Designing a minibinder against a bacterial YdhG-like protein

We start with a helical minibinder of 91 residues. It lays its third helix across the strands and loops of a bacterial YdhG-like domain-containing protein, with support from its fourth helix. All structures and binding effects here are computed, not measured.

The target: MTAKRAPNSATASKNITKRIQELGDWRGETLAWVRQVIHDADPEIQEEWKWMGTPVWSHDGGVCTGESYKQVVKLTFFRGASLQDPRKLFNSSLEGNTRRAIDIRAGEKLNEAAFKKLIRAAVAANSAATRASTSGGRSGRRSPT

The starting binder: MKERLFERLKGMSPEELRALADRAKELFRREAAAGDDDEQIEDFYIFMEQFFDRLMEISEDNDNPEESEEYDEVLLSFISYFLRSLEEARQ

Predicted starting complex, target first:
Amino acid sequence: MTAKRAPNSATASKNITKRIQELGDWRGETLAWVRQVIHDADPEIQEEWKWMGTPVWSHDGGVCTGESYKQVVKLTFFRGASLQDPRKLFNSSLEGNTRRAIDIRAGEKLNEAAFKKLIRAAVAANSAATRASTSGGRSGRRSPT
Amino acid sequence: MKERLFERLKGMSPEELRALADRAKELFRREAAAGDDDEQIEDFYIFMEQFFDRLMEISEDNDNPEESEEYDEVLLSFISYFLRSLEEARQ
Repeated sequence: MTAKRAPNSATASKNITKRIQELGDWRGETLAWVRQVIHDADPEIQEEWKWMGTPVWSHDGGVCTGESYKQVVKLTFFRGASLQDPRKLFNSSLEGNTRRAIDIRAGEKLNEAAFKKLIRAAVAANSAATRASTSGGRSGRRSPT
Repeated sequence: MKERLFERLKGMSPEELRALADRAKELFRREAAAGDDDEQIEDFYIFMEQFFDRLMEISEDNDNPEESEEYDEVLLSFISYFLRSLEEARQ
């Protein structure tokens, strides 16, 4: 019996595909690459389409966004401040209390192995927080319907 | 109703919009804290940061950003998300 409502990833996945196609430039190519690497790191990752139309990847909570701007693709990691980042992939939002971001500009490439490790660490942090909440006596809250 | 709010926001300076957004964040934090879901609060804060990032981008590209169609689209998206989020937080 699951306690959480599953995101509607099928509709979100279609929207993300459409955004990548509509961008039509290096940002679309970057988002497509990011999407594939995230999936390779975590085949159970779920896709969401949130806020003003932002790709979000989640597993036991938010992992990161895929924001597109004119000069940058930004990946905001919800728990970025708490993750080990030895290859210094985070280069934006460095003063945030909880979040960190990766700004990717035209012609830049992320180290794929380091990025996969960061994704897996974010998922592990989400899973650890979920277990702590359940074991620590957080009220037995389910999303009732 | 959204059209009336849109027209009101269109008349605001960037300073007024930031002040409104700061009050909106505080209101939402109080409403969501009553519901005890930190994820909902964090979700709203990320939305607000994206909203301002997009407005800043438009402002850097335009002498009169508030006259662009892109500015209008960002405001309409904000209004839709904000009203939904506040209603959900109050329930």

The binder's Asp43, Ile46, Phe47, Gln50 and Tyr81 gather around the target's Trp51. On one side, binder carboxylates pair with target Lys50 and Arg99; on the other, the helix runs past target Tyr69 and Lys70. Edits are always to the binder, and each mutant is compared with the best design so far, the parent sequence.

Mutant 1 is Asp43Leu/Ser77Lys. Asp43 forms a salt bridge with target Lys50 and hydrogen-bonds to target Trp51, while Ser77 rests on target Met52. Computed binding goes down sharply, and no reliable pose emerges. Leucine cannot form a salt bridge, which may explain the loss, though the bulkier lysine could also contribute.

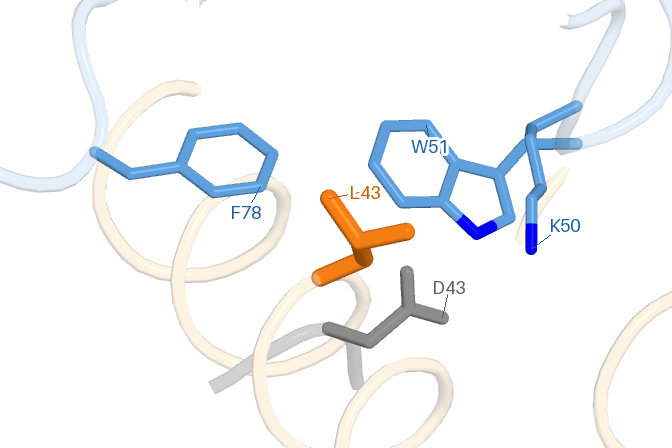
Asp43Leu beside target Lys50, Trp51 and Phe78, with the old side chain gray, the new one orange and the target's residues blue. The close-ups each come from a single predicted structure, whose polar contacts are dashed; the text counts only contacts that most of the models share.

Mutant 2, Ile46Leu/Tyr81His, changes two neighbors of target Trp51. Ile46 also packs against target Phe78 and Arg99, and Tyr81 hydrogen-bonds to the tryptophan. The result is a large drop in computed binding, with no dependable placement. Different branching or a shorter aromatic side chain might each loosen the fit.

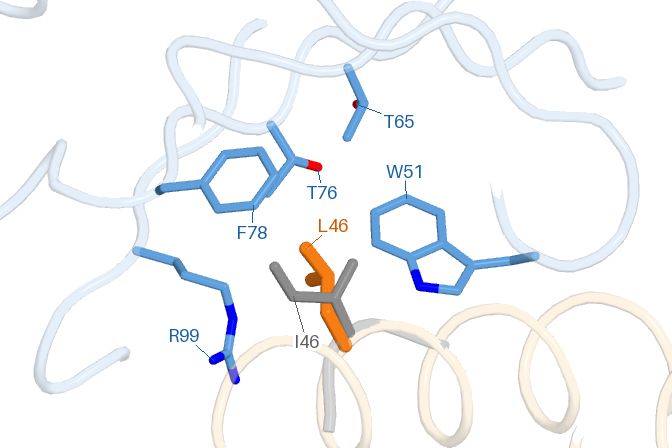
Ile46Leu, overlaid on the parent pose, near target Trp51, Phe78 and Arg99.

Mutant 3 combines Phe47Ile/Gln50His/Ser77Ala. Phe47 lies against target Trp51 and Met52, Gln50 touches target Trp51, Thr54 and Glu67, and Ser77 meets target Met52. Computed binding goes far down, leaving the pose uncertain. Losing a flat ring beside the tryptophan is one possible cause among three.

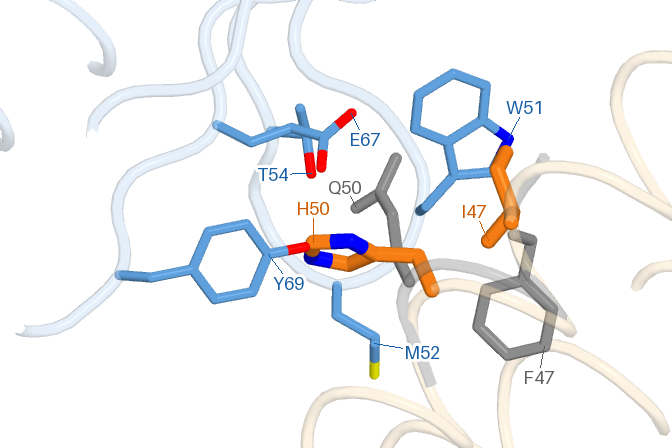
Gln50His and Phe47Ile, overlaid on the parent pose, with target Trp51, Met52, Thr54 and Glu67.

Mutant 4 is Asp37Phe/Tyr81His. Asp37 sits in a loop without lasting target contact; Tyr81 leans on target Trp51. Down goes computed binding, by a wide margin, and the complex is unresolved. Two losses now share Tyr81His, which casts suspicion on it without isolating it.

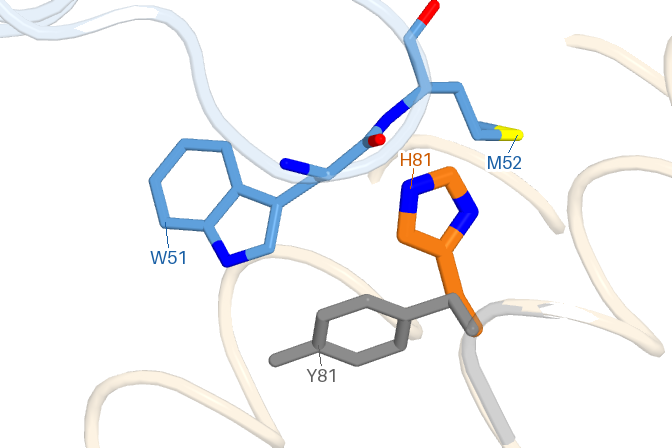
Tyr81His, overlaid on the parent pose, beside target Trp51 and Met52.

Mutant 5 carries Glu42Asp/Phe47Arg. Glu42 hydrogen-bonds to target Thr98 and pairs with target Arg99, while Phe47 covers target Trp51 and Met52. Computed binding goes down, with no trustworthy pose. Aspartate may fall short of its partners, and arginine brings a long, charged chain to a largely nonpolar patch.

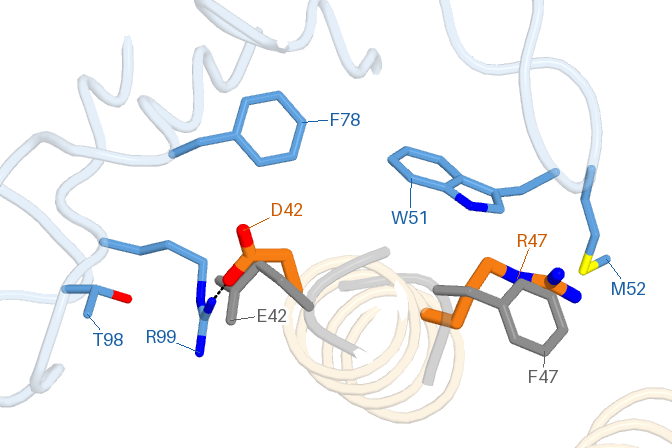
Phe47Arg and Glu42Asp with target Trp51, Met52, Thr98 and Arg99.

Mutant 6, Phe47Leu/Glu57Asn, replaces that same ring along with a glutamate that packs on target Tyr69 and Lys70 and bonds to the lysine's backbone. We see computed binding go down steeply, and the binder finds no clear position. The missing ring could matter, as could the missing negative charge near the lysine.

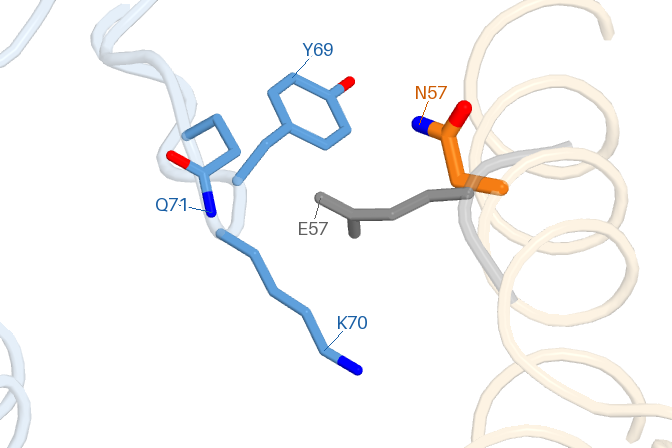
Glu57Asn, overlaid on the parent pose, near target Tyr69, Lys70 and Gln71.

Mutant 7 is Gln40Arg/Ile46Val/Gln50Val. Gln40 has no stable partner, Ile46 touches target Trp51, Phe78 and Arg99, and Gln50 hydrogen-bonds to target Thr54. Computed binding holds about level, so the parent sequence stays. The pose shifts: both valines touch target Trp51, Val46 also meets target Thr76 and Phe78, and binder Glu42 trades its salt bridge from target Arg99 to Arg79. Small branched side chains seem tolerable here, perhaps with gains offsetting losses.

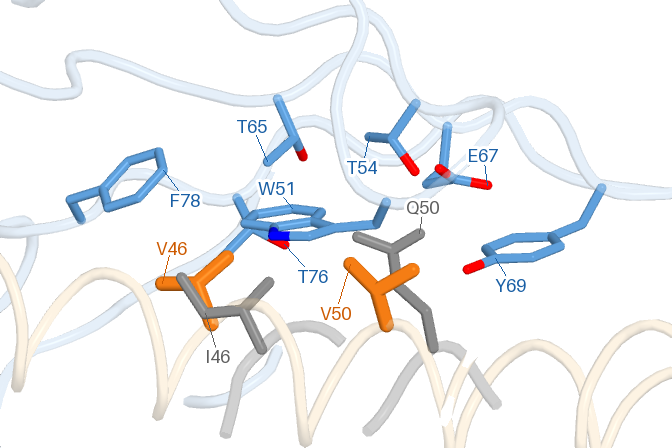
Gln50Val and Ile46Val among target Trp51, Thr54, Glu67, Thr76 and Phe78.

Mutant 8 brings Glu42Asp/Phe47Trp/Phe51Arg. Glu42 engages target Thr98 and Arg99, Phe47 sits on target Trp51, and the binder's Phe51 only grazes target Met52. Computed binding goes down heavily, without a credible pose. If a ring helps at 47, tryptophan may be too large, but either companion edit could be responsible.

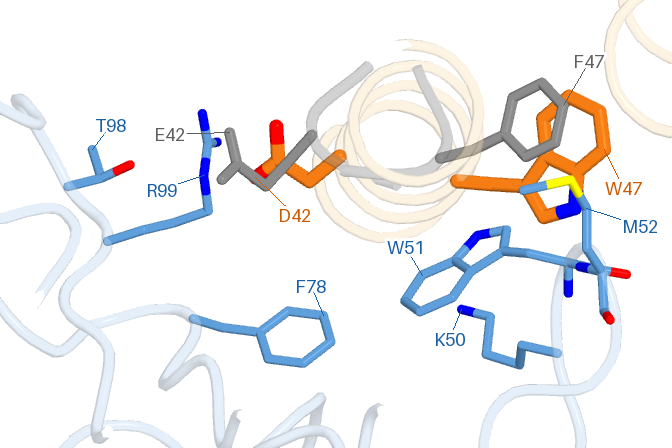
Glu42Asp and Phe47Trp, overlaid on the parent pose, with target Trp51, Met52, Thr98 and Arg99.

Mutant 9, Glu42Arg/Phe51Asn, alters the partner of target Arg99 and the ring that brushes target Met52. Here computed binding goes a long way down, and the placement is unreliable. Arginine facing arginine plausibly turns attraction into repulsion, while asparagine removes nonpolar surface.

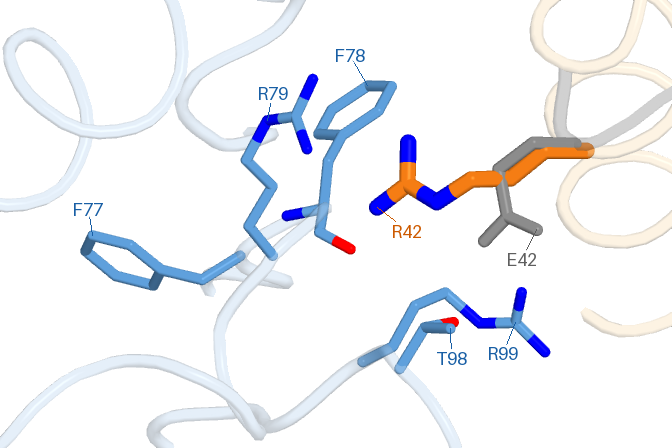
Glu42Arg, overlaid on the parent pose, near target Arg79, Thr98 and Arg99.

Mutant 10 is Gln50Val/Asp53Asn/Glu57Asp. Gln50 contacts target Trp51, Thr54 and Glu67; Asp53 lies on target Tyr69, close to the like charge of target Glu67; Glu57 holds target Lys70. Computed binding goes up, and all three edits enter the parent sequence. Asn53 now hydrogen-bonds to target Glu67, Val50 packs on it and on target Trp51, and Asp57 adds a backbone hydrogen bond to target Lys70. Binder Arg54 switches from the backbone of target Ser68 to that of Met52. Relief of charge repulsion is an attractive explanation, since Val50 brought no net gain in mutant 7, but no edit is tested alone.

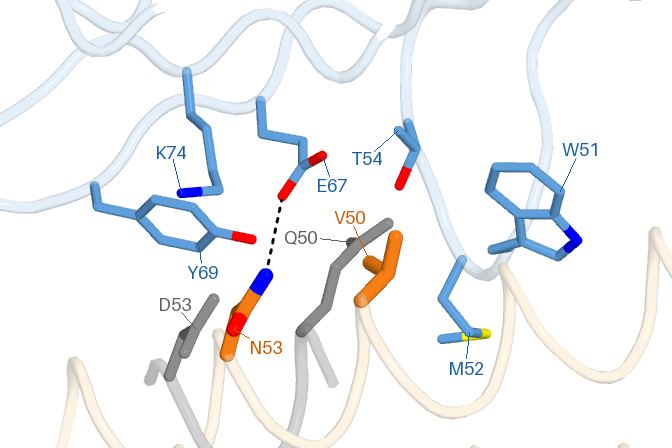
Gln50Val and Asp53Asn with target Trp51, Glu67, Tyr69 and Lys74.

Mutant 11 carries Asp38Trp/Arg54Phe/Ile58Glu. Asp38 makes no regular contact, Arg54 bonds to the backbone of target Met52 and packs on target Tyr69, and Ile58 bonds through its backbone to target Lys70. A steep fall in computed binding follows, with no settled pose. Phenylalanine's side chain cannot donate a hydrogen bond, which may be part of the reason.

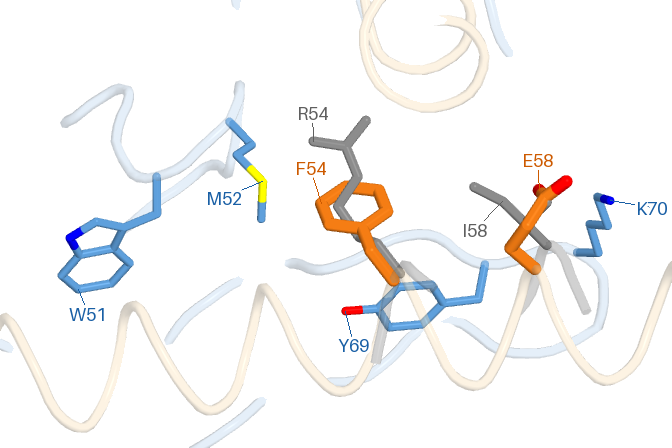
Arg54Phe and Ile58Glu near target Met52, Tyr69 and Lys70.

Mutant 12 is Asp36Tyr/Asp43Glu. Asp36, in a loop, scarcely reaches target Gly140; Asp43 pairs with target Lys50 and touches target Trp51. This sends computed binding up, and both edits are kept. Glu43 preserves the salt bridge and extends its packing to target Phe78, whereas Tyr36 has no steady partner. The extra methylene probably helps, adding reach without sacrificing charge, although the tyrosine could act indirectly.

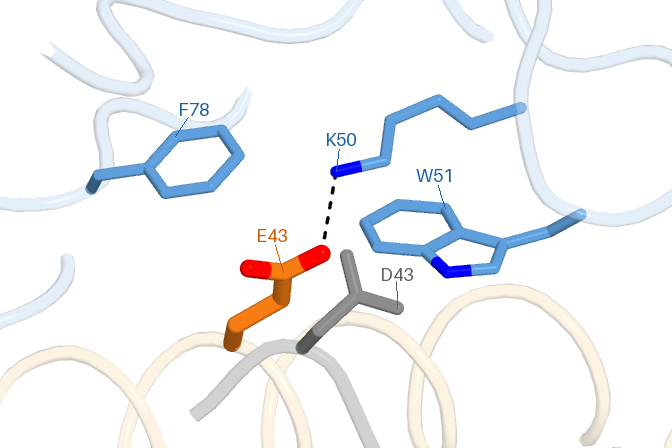
Asp43Glu with target Lys50, Trp51 and Phe78.

Mutant 13 makes Lys25Ile/Asp57Glu. Lys25 sits near the like charge of target Arg99, and Asp57 lies against target Tyr69 and Lys70. Computed binding goes down. The repulsion disappears and binder Asp61 gains a salt bridge, but the backbones of binder residues 57 and 60 each lose a hydrogen bond to target Lys70. The shorter aspartate may let this end of the helix sit closer.

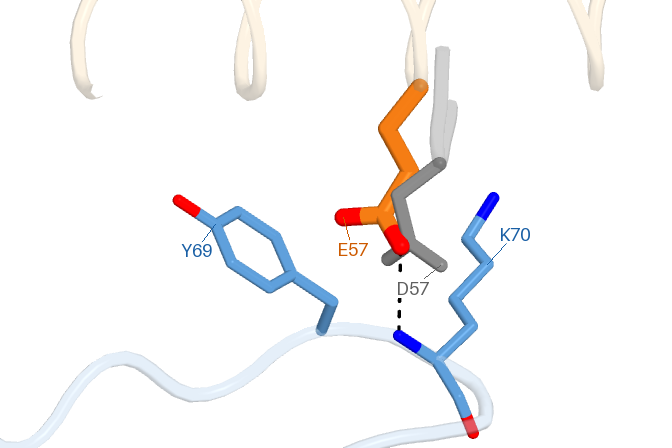
Asp57Glu beside target Tyr69 and Lys70.

Mutant 14 is Glu42Ile/Ile58Trp. Glu42 hydrogen-bonds to target Thr98, and Ile58 now just skims target Lys70. With this pair, computed binding goes down. Ile42 packs against target Phe78, Arg79 and Thr98, but the hydrogen bond is gone, and Trp58 adds little contact. Binder Arg54 gains hydrogen bonds yet leaves target Tyr69. Nonpolar packing may be a poor substitute for glutamate between two target arginines.

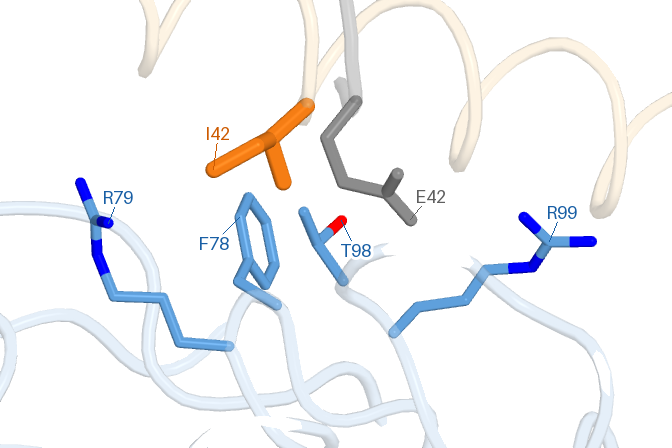
Glu42Ile among target Phe78, Arg79, Thr98 and Arg99.

Mutant 15, Asn53Ile/Arg54Trp, changes two residues that rest on target Tyr69; Arg54 also bonds to the backbone of target Met52. Computed binding goes down dramatically, and no convincing complex forms. This stretch may need polar side chains, or may lack room for tryptophan.

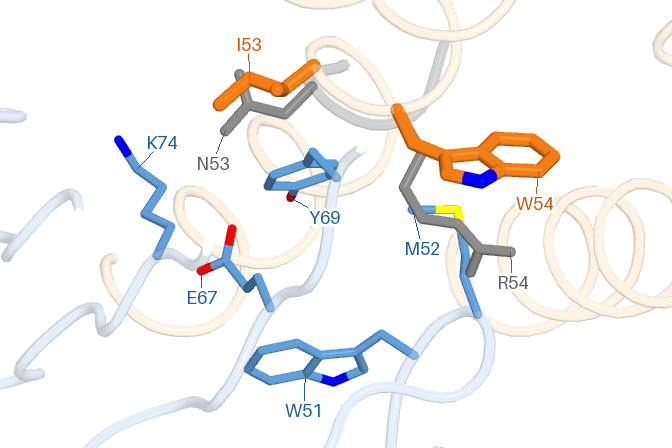
Asn53Ile and Arg54Trp with target Met52, Glu67 and Tyr69.

Mutant 16 is Gly35Lys/Phe47His. Gly35, on the second helix, has no sustained target contact, while Phe47 packs on target Trp51. Up goes computed binding, and both edits are carried forward. His47 keeps the packing and adds a hydrogen bond to the tryptophan, although binder Tyr81 stops packing there. A compact, polar ring may offer what the other replacements at 47 could not. Lys35 finds no partner, but an effect on its helix remains possible.

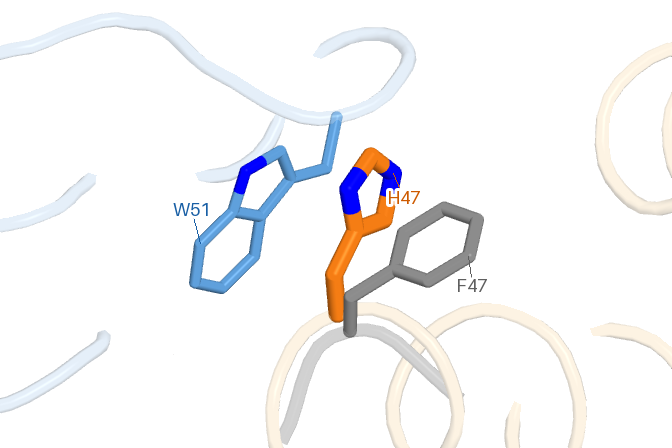
Phe47His against target Trp51.

That mutant is the best design overall. It carries Gly35Lys/Asp36Tyr/Asp43Glu/Phe47His/Gln50Val/Asp53Asn/Glu57Asp, its modelled interface is confident, and its computed binding is far above the start.

The final binder: MKERLFERLKGMSPEELRALADRAKELFRREAAAKYDDEQIEEFYIHMEVFFNRLMDISEDNDNPEESEEYDEVLLSFISYFLRSLEEARQ

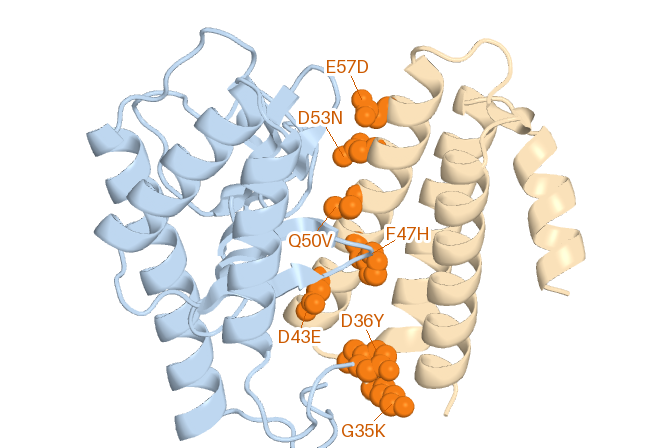
The final complex, with the target pale blue, the binder pale orange and side chains that differ from the start as orange spheres.

So what does this target want? The predictions favor surrounding its Trp51 with closely fitted binder side chains: glutamate at 43, which also pairs with target Lys50, a branched residue such as isoleucine at 46, histidine at 47 and valine at 50. The binder's Phe51 and Ser77 cover target Met52, and its Arg54 bonds to that residue's backbone. On the flanks, they favor glutamates at binder positions 42 and 49 toward target Thr98 and Arg99, neutral asparagine at 53 on target Tyr69 near Glu67, and aspartates at 57 and 61 toward target Lys70.

The predictions discourage replacing Glu42 or Tyr81, removing the charge at 43, putting aliphatic or oversized side chains at 47, and swapping Arg54 for an aromatic residue. Every mutant combines several edits, so each of these preferences remains an inference.